The target is large ribosomal subunit protein eL33 from Ignisphaera.

Target sequence: MIMQSKSNIVIGRILGYKRGGGRQYNNKVLIKVFIDSKNIHKLIGSKVIAKDSKDNTYNGKIVKIHSTKNTVAIAHFKPNIPGQLIGSTVSIFLLK

Starting nanobody, numbered sequentially along the chain: EVQLVESGGGLVQAGGSLRLSCVASGITLRGRITAWYRQPPGNERDWVATIYGDITNYADSVKGRFTVSRDNAKNTLYLQMNSLEPEDTATYYCWDDLSQIWGQGTLVTVSS

Backbone model:
């Protein structure tokens, strides 16, 4: 197995589900991302991978920037992230 | 009680090198997202580098010059800083994502 370059992988942490108007949107997930705030917009469209303790893979996509200053993005996951993955680490694969 | 203690800061001339250390107690750094941040005088804290397992990420301004690493046996995070520039002058902080704990900081001053 050949290791992929690490230069295009950015690390994030699932903060929780997006909420609004008294609702919780289980397919929308807030992610803290460890990236220069100057580069946060490069995340739009990037693939996100989360894994549970049984090594099941959850695929998501960065759809929106929630906070530039705090480097928080919103991702859509299919299937939905289970609540036990809140606080978990994700890998974000930059397109560029 | 979680503690992160930075050391290794000081005065260095441009082009020089320093190695910062961050010793952790109360947590085991292995398997955690840990990071270096810096706060230049009169400015906000800026992200510098993150390490998680074998994955490292760097701010554009430090790529190729700084290297983050971890020694699991010593429970210590390192930042190797080479080719230092005056713009690297800042207080450098170690940070653990899961605990949300910061260290006290270590001052790096780079003179021309």
């Amino acid at each position: 197995m050949i290791m992929q370059s690490k230069s295009n992988i950015v690390i994030g942490r699932i903060l929780g589900y997006k909420r609004g108007g008294g609702r919780q949107y289980n397919n929308k997930v807030l992610i803290k991302v460890f990236i220069d705030s100057k580069n946060i917009h490069k995340l739009i469209g990037s693939k996100v991978i989360a894994k549970d303790s049984k090594d099941n893979t959850y695929n998501g996509k960065i759809v929106k920037i929630h906070s530039t200053k705090n480097t928080v993005a919103i991702a859509h996951f299919k299937p939905n992230i289970p609540g036990q993955l809140i606080g978990s680490t994700v890998s974000i694969f930059l397109l560029k | 009680e979680v503690q992160l203690v930075e050391s290794g800061g000081g005065l260095v001339q441009a082009g020089g090198s320093l190695r910062l250390s961050c010793v952790a107690s109360g947590i085991t750094l292995r398997g955690r997202i840990t990071a270096w941040y810096r706060q230049p005088p009169g400015n906000e804290r800026d992200w510098v580098a993150t390490i998680y397992g074998d994955i490292t990420n760097y701010a554009d301004s430090v790529k190729g010059r700084f290297t983050v690493s971890r020694d699991n046996a010593k429970n210590t995070l390192y930042l190797q800083m080479n080719s230092l520039e005056p713009e690297d002058t800042a207080t450098y902080y170690c940070w653990d994502d899961l605990s949300q704990i910061w260290g006290q900081g270590t001052l790096v001053t780079v003179s021309s």

All structures and binding effects here are computed rather than measured, and could be mistaken.

How does Asn57Phe, in the binder's CDR2 loop, change affinity for the target? It is predicted to lower it sharply. Asn57 hydrogen-bonds to the backbone of target Ile9 and Ile11, both in a strand. A phenyl ring is bulkier and cannot make those bonds, which may be why the variant has no reliable placement on the target. The starting design remains the baseline, the best so far.

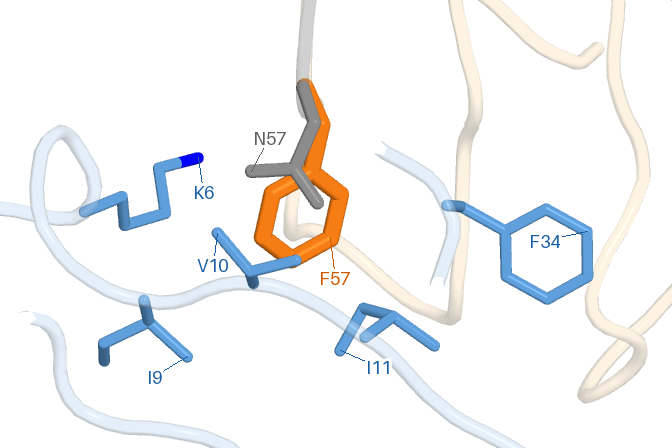
Asn57Phe is laid onto the earlier design's pose, with the old side chain gray, the new one orange, and target residues including Ile9, Val10 and Ile11 blue. The close-ups each come from a single predicted structure, whose polar contacts are dashed; a bond that most other predictions lack is treated as absent in the text.

Is Asn57Trp together with the CDR3 substitution Asp97Tyr a gain or a loss for binding? It is a large predicted loss, and no dependable complex emerges. The pair removes both the amide that bonds to the target strand and the carboxylate that forms a salt bridge with target Arg13. Either could matter, and this step cannot separate them.

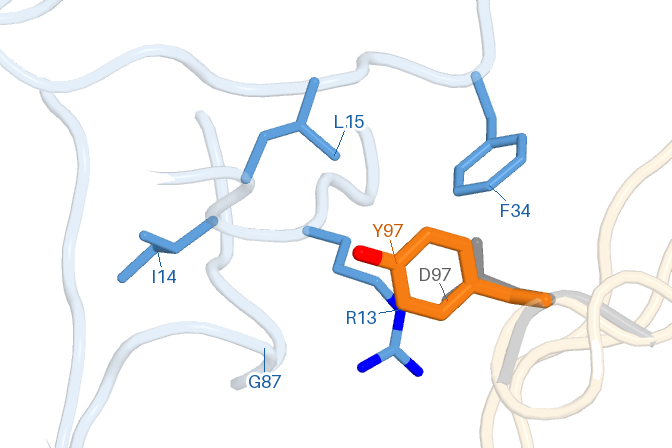
Asp97Tyr is overlaid on the earlier pose, near target Arg13, Leu15 and Phe34.

How does the CDR3 variant Ser99Ala compare with the baseline in affinity? It is predicted to outperform it. Neither serine nor alanine keeps a steady contact with the target. Elsewhere, binder Asn57 gains packing against target Val10, while binder Trp95 leaves target Phe34. These shifts do not clearly explain the gain. Ser99Ala is carried forward in the new baseline.

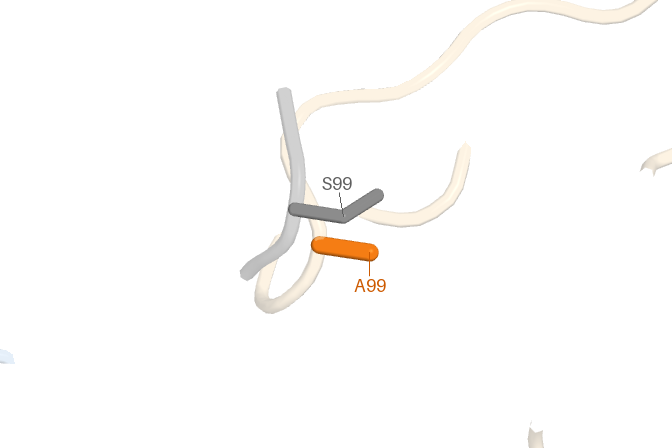
Ser99Ala is shown with no target residue close enough to draw.

Do the CDR2 substitutions Ile55Thr and Asn57Ser together improve, impair or maintain binding? They are expected to impair it. Ile55 rests against target Ile9 and Ile11, whereas the smaller threonine keeps only Ile11. Ser57 merely grazes the target, losing the hydrogen bond to the Ile9 backbone. Binder Asp60 also trades its backbone hydrogen bond with target Asp36 for a salt bridge with target Lys42. A looser hold on the strand is a plausible cause, though neither substitution can be blamed alone.

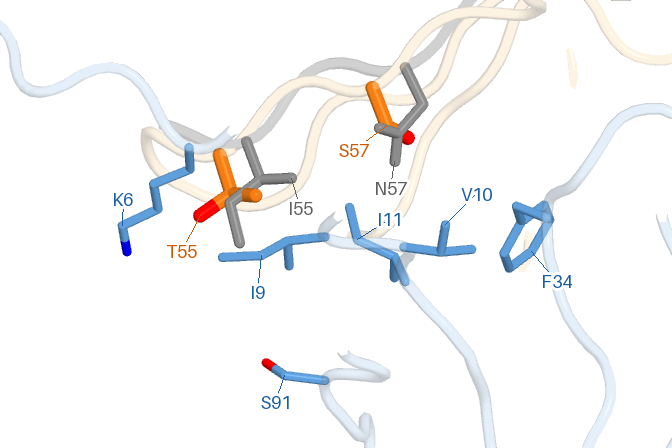
Ile55Thr and Asn57Ser appear beside target Ile9, Val10, Ile11 and Phe34.

Is Tyr52Val, in CDR2, a good or a bad idea for binding? A bad one by prediction, with a steep drop. The tyrosine lies against target Ile11 and Thr89, but valine reaches only Ile11. The binder shifts its position, and its Asn57 loses contact with target Val10. This site seems to need a side chain large enough to span Ile11 and Thr89.

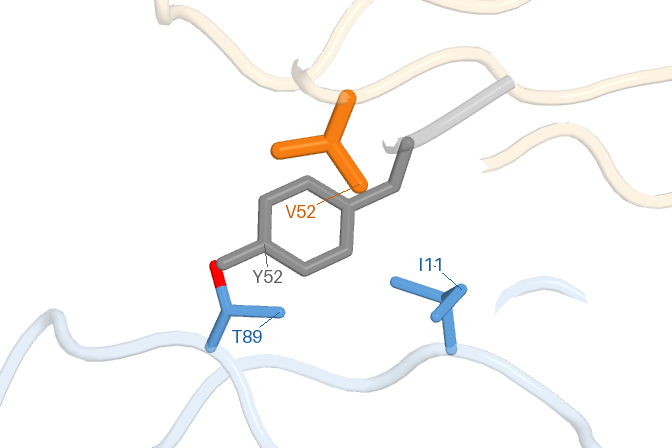
Tyr52Val is shown with target Ile11 and Thr89.

How does Asp97Glu alter the interaction between binder and target? The modelled interaction is greatly diminished. Like aspartate, glutamate touches target Arg13 and Phe34 and forms the salt bridge with Arg13. Binder Tyr52 even gains a hydrogen bond to target Thr89, and binder Trp95 returns to Phe34. The contacts do not explain the loss, although the extra methylene may fit less comfortably.

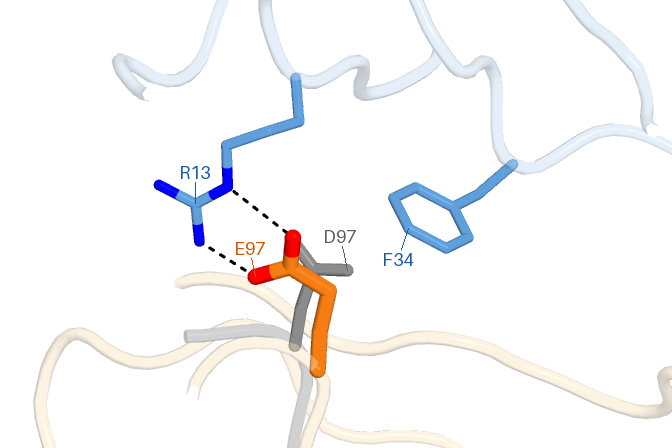
Asp97Glu is shown with target Arg13 and Phe34.

What does Asn57Asp do to affinity? It lowers the computed affinity greatly. Asn57 bonds to the backbone of target Ile9 and touches Val10, while Asp57 bonds to target Ser5 instead. Binder Ile33 loses target Ile11, and new framework hydrogen bonds to target Lys32 and Ser37 do not make up the difference. Aspartate has nearly the shape of asparagine but lacks its side-chain hydrogen-bond donor, which suggests that the strand needs a donor here.

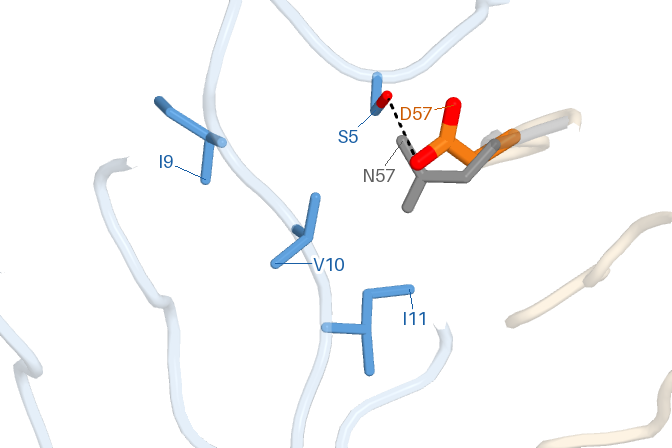
Asn57Asp appears with target Ser5, Ile9, Val10 and Ile11.

Would you call Gln100Gly, in CDR3, a gain or a loss for binding? The prediction is a loss. Gln100 only brushes target Arg13, and glycine makes no lasting contact. So faint a contact explains little, but glycine's flexibility might loosen the loop that carries binder Asp97.

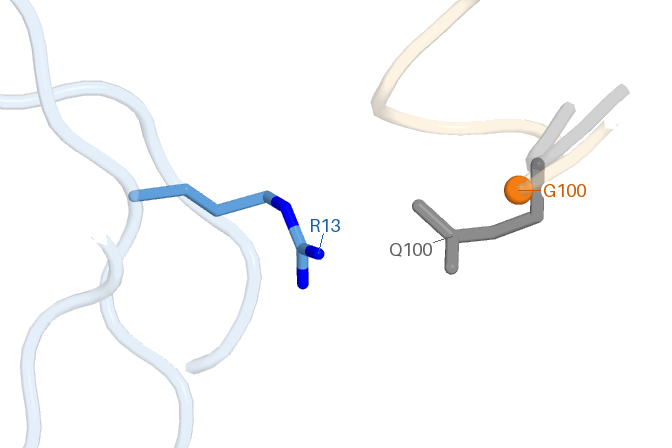
Gln100Gly is shown with target Arg13.

How does a variant with Ala59Tyr in CDR2 and Asp97Phe in CDR3 compare with the baseline? Its predicted affinity falls far short. Ala59 sits at the edge of contact with target Asp36, and Asp97 pairs with target Arg13. With both aromatic replacements, the binder cannot be placed with confidence. The lost charge, the added bulk or both may be responsible.

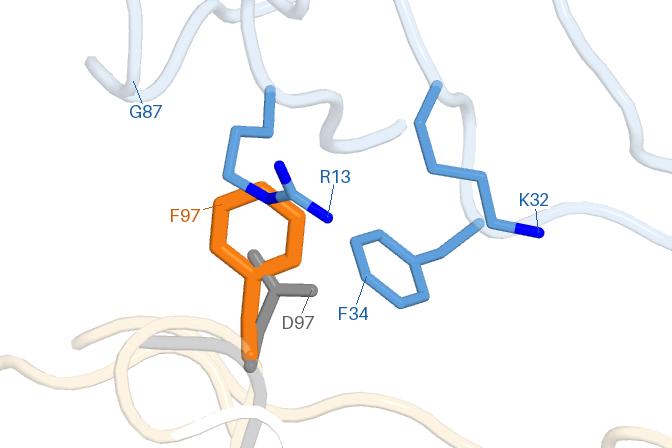
Asp97Phe is laid onto the earlier pose, among target Arg13, Lys32 and Phe34.

Does Thr50Trp, in CDR2, improve, impair or maintain binding? It is expected to impair it severely. The small threonine sits against target Phe34, and the tryptophan variant yields no trustworthy complex. There is probably too little room for an indole ring at this spot.

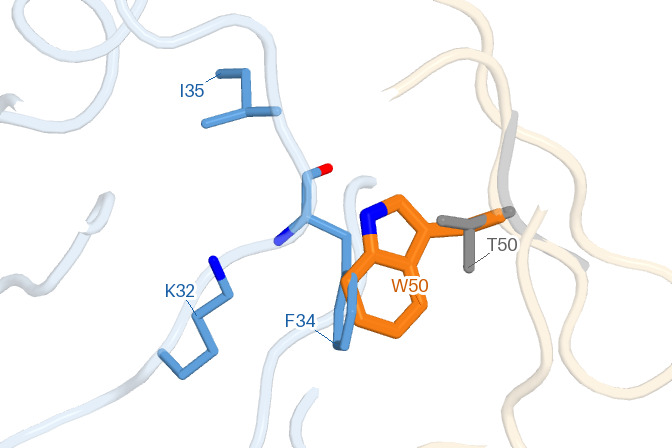
Thr50Trp is overlaid on the earlier pose, with target Lys32, Phe34 and Ile35.

Are Arg30Ser in CDR1 and Tyr52Trp in CDR2, taken together, a good or a bad idea for binding? A good one, as predicted affinity rises. Binder position 30 has no lasting contact before or after, and Trp52 covers target Ile11 and Thr89 as tyrosine does. Binder Thr50 and Asn57 now press against Ile11 too, and Asn57 adds a hydrogen bond to its backbone while leaving target Val10. The broader ring may seat CDR2 better, but neither substitution is tested alone. Both join Ser99Ala in the baseline.

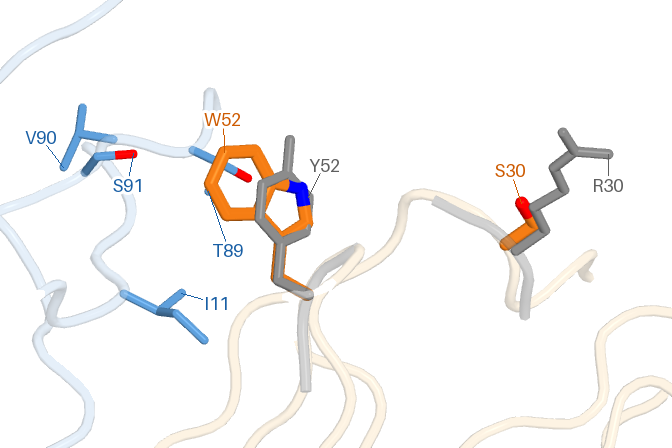
Tyr52Trp and Arg30Ser are shown with target Ile11, Thr89, Val90 and Ser91.

How does Leu98Gln, in CDR3, alter the interaction? It leaves the modelled interaction essentially unaltered. Neither side chain stays in touch with the target, which probably explains why a polar residue can replace a hydrophobic one. The baseline keeps Leu98.

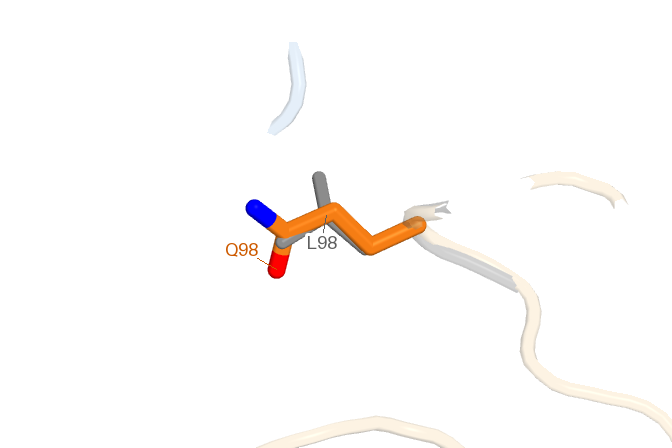
Leu98Gln appears with no target residue near enough to draw.

How does Gly53Asn, in CDR2, change affinity? The computed affinity stays about the same. Although next to binder Trp52, this position makes no consistent target contact with either residue, and the loop appears to have room for the added side chain. Gly53 stays in the baseline.

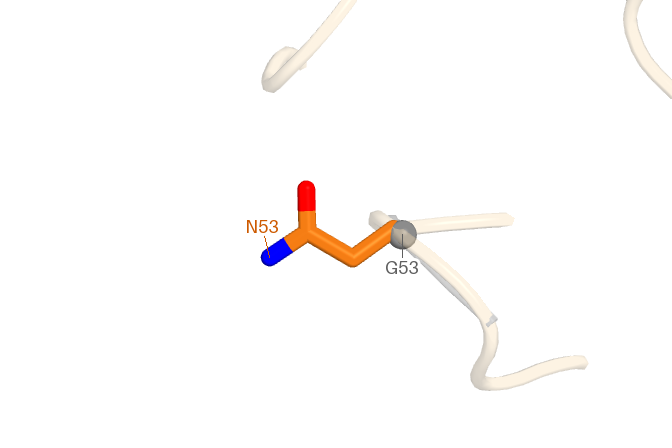
Gly53Asn is shown without target residues, none being close enough.

Is Asp54Glu, also in CDR2, a gain or a loss for binding? The prediction is a wash. Asp54 forms a salt bridge with target Lys6, whereas glutamate simply rests against that lysine. Lys6 lies in a loop, and this particular charge pair seems to contribute little. The baseline retains Asp54.

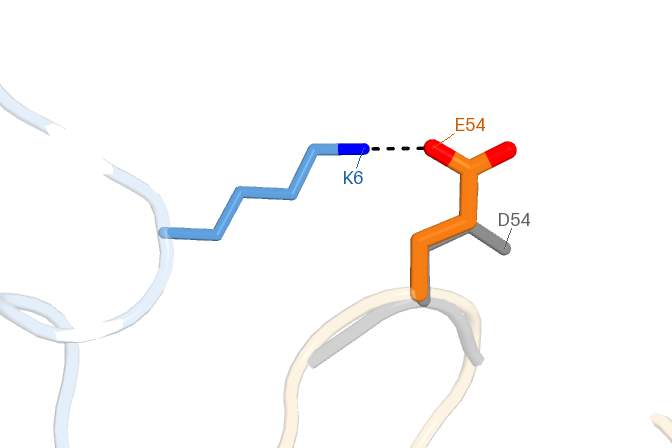
Asp54Glu is shown with target Lys6.

How does the Asn57Leu variant compare with the baseline in affinity? It is predicted to fall far short, with no reliable binding arrangement. Asn57 touches target Ile11 and bonds to the backbone of Ile9 and Ile11. Leucine is similar in size, but its side chain cannot hydrogen-bond, so the amide's chemistry appears to matter beyond merely filling the space.

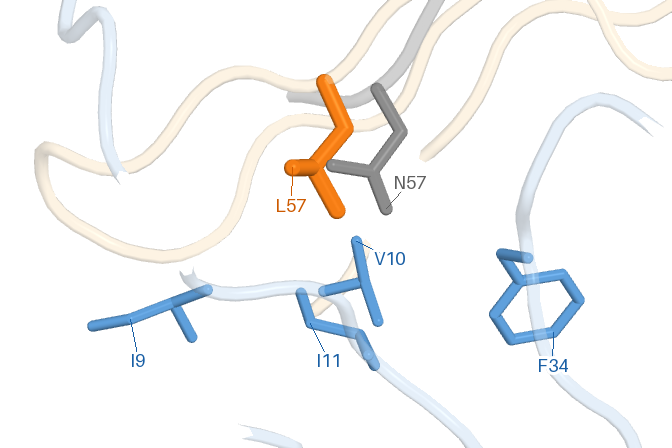
Asn57Leu appears with target Ile9, Val10, Ile11 and Phe34.

Does Ile55Trp improve, impair or maintain binding? It is expected to impair it greatly. Isoleucine touches target Ile9 and Ile11, while tryptophan also reaches Val10 and Phe34 and bonds to the Ile9 backbone. However, binder Asn57 loses both hydrogen bonds to the strand and turns to the backbone of target Phe34, and binder Thr50 leaves Ile11. The large ring seems to win its contacts by displacing more valuable ones.

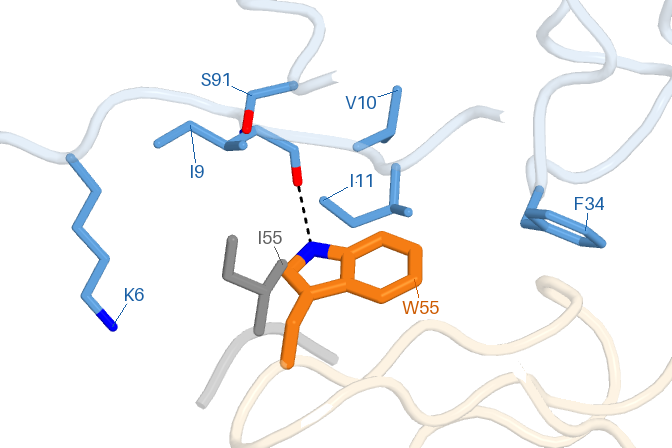
Ile55Trp is shown among target Ile9, Val10, Ile11 and Phe34.

Is Asp97Gln a good or a bad idea for binding? A bad one, with a sharp fall in predicted affinity. Asp97 lies against target Arg13 and Phe34, with a salt bridge to the arginine, whereas the glutamine variant cannot be positioned dependably. Glutamine is both neutral and longer. Since glutamate also fares poorly, length probably matters here, perhaps along with charge.

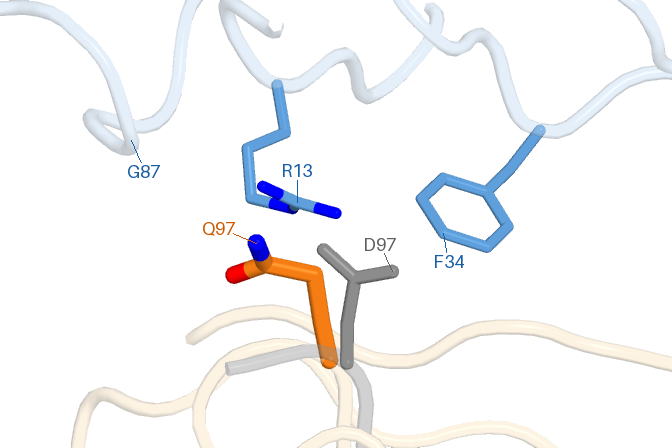
Asp97Gln is laid onto the earlier pose, with target Arg13, Phe34 and Gly87.

The best design overall carries Arg30Ser, Tyr52Trp and Ser99Ala. It is predicted to bind far better than the start, and its interface is modelled with confidence.

Final sequence: EVQLVESGGGLVQAGGSLRLSCVASGITLSGRITAWYRQPPGNERDWVATIWGDITNYADSVKGRFTVSRDNAKNTLYLQMNSLEPEDTATYYCWDDLAQIWGQGTLVTVSS

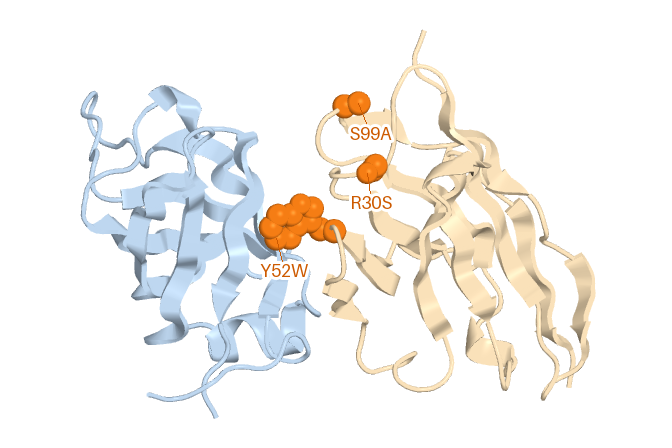
The whole final complex is shown with the target pale blue, the binder pale orange, and the side chains that differ from the start as orange spheres.

The predictions favor a binder that holds the target strand at Ile9 and Ile11 while covering Phe34. On the binder, that means asparagine at 57 for backbone hydrogen bonds, a moderately sized hydrophobic residue such as isoleucine at 55, a large aromatic ring at 52 spanning target Ile11 and Thr89, and a small residue such as threonine at 50. Position 97 is best served by the short, charged aspartate, paired with target Arg13. Nearby, alanine is favored over serine at 99, and glutamine over glycine at 100.

Binder Ile33 and Trp47 also rest on target Phe34, and binder Asp60 bonds to target Asp36 and Asn39, but no step tests them. Binder positions 53, 54 and 98 tolerate the substitutions tried, without gain. The predictions argue against replacing Asn57 or Asp97, shrinking position 52, or crowding 50 or 55 with tryptophan, even when the change adds contacts.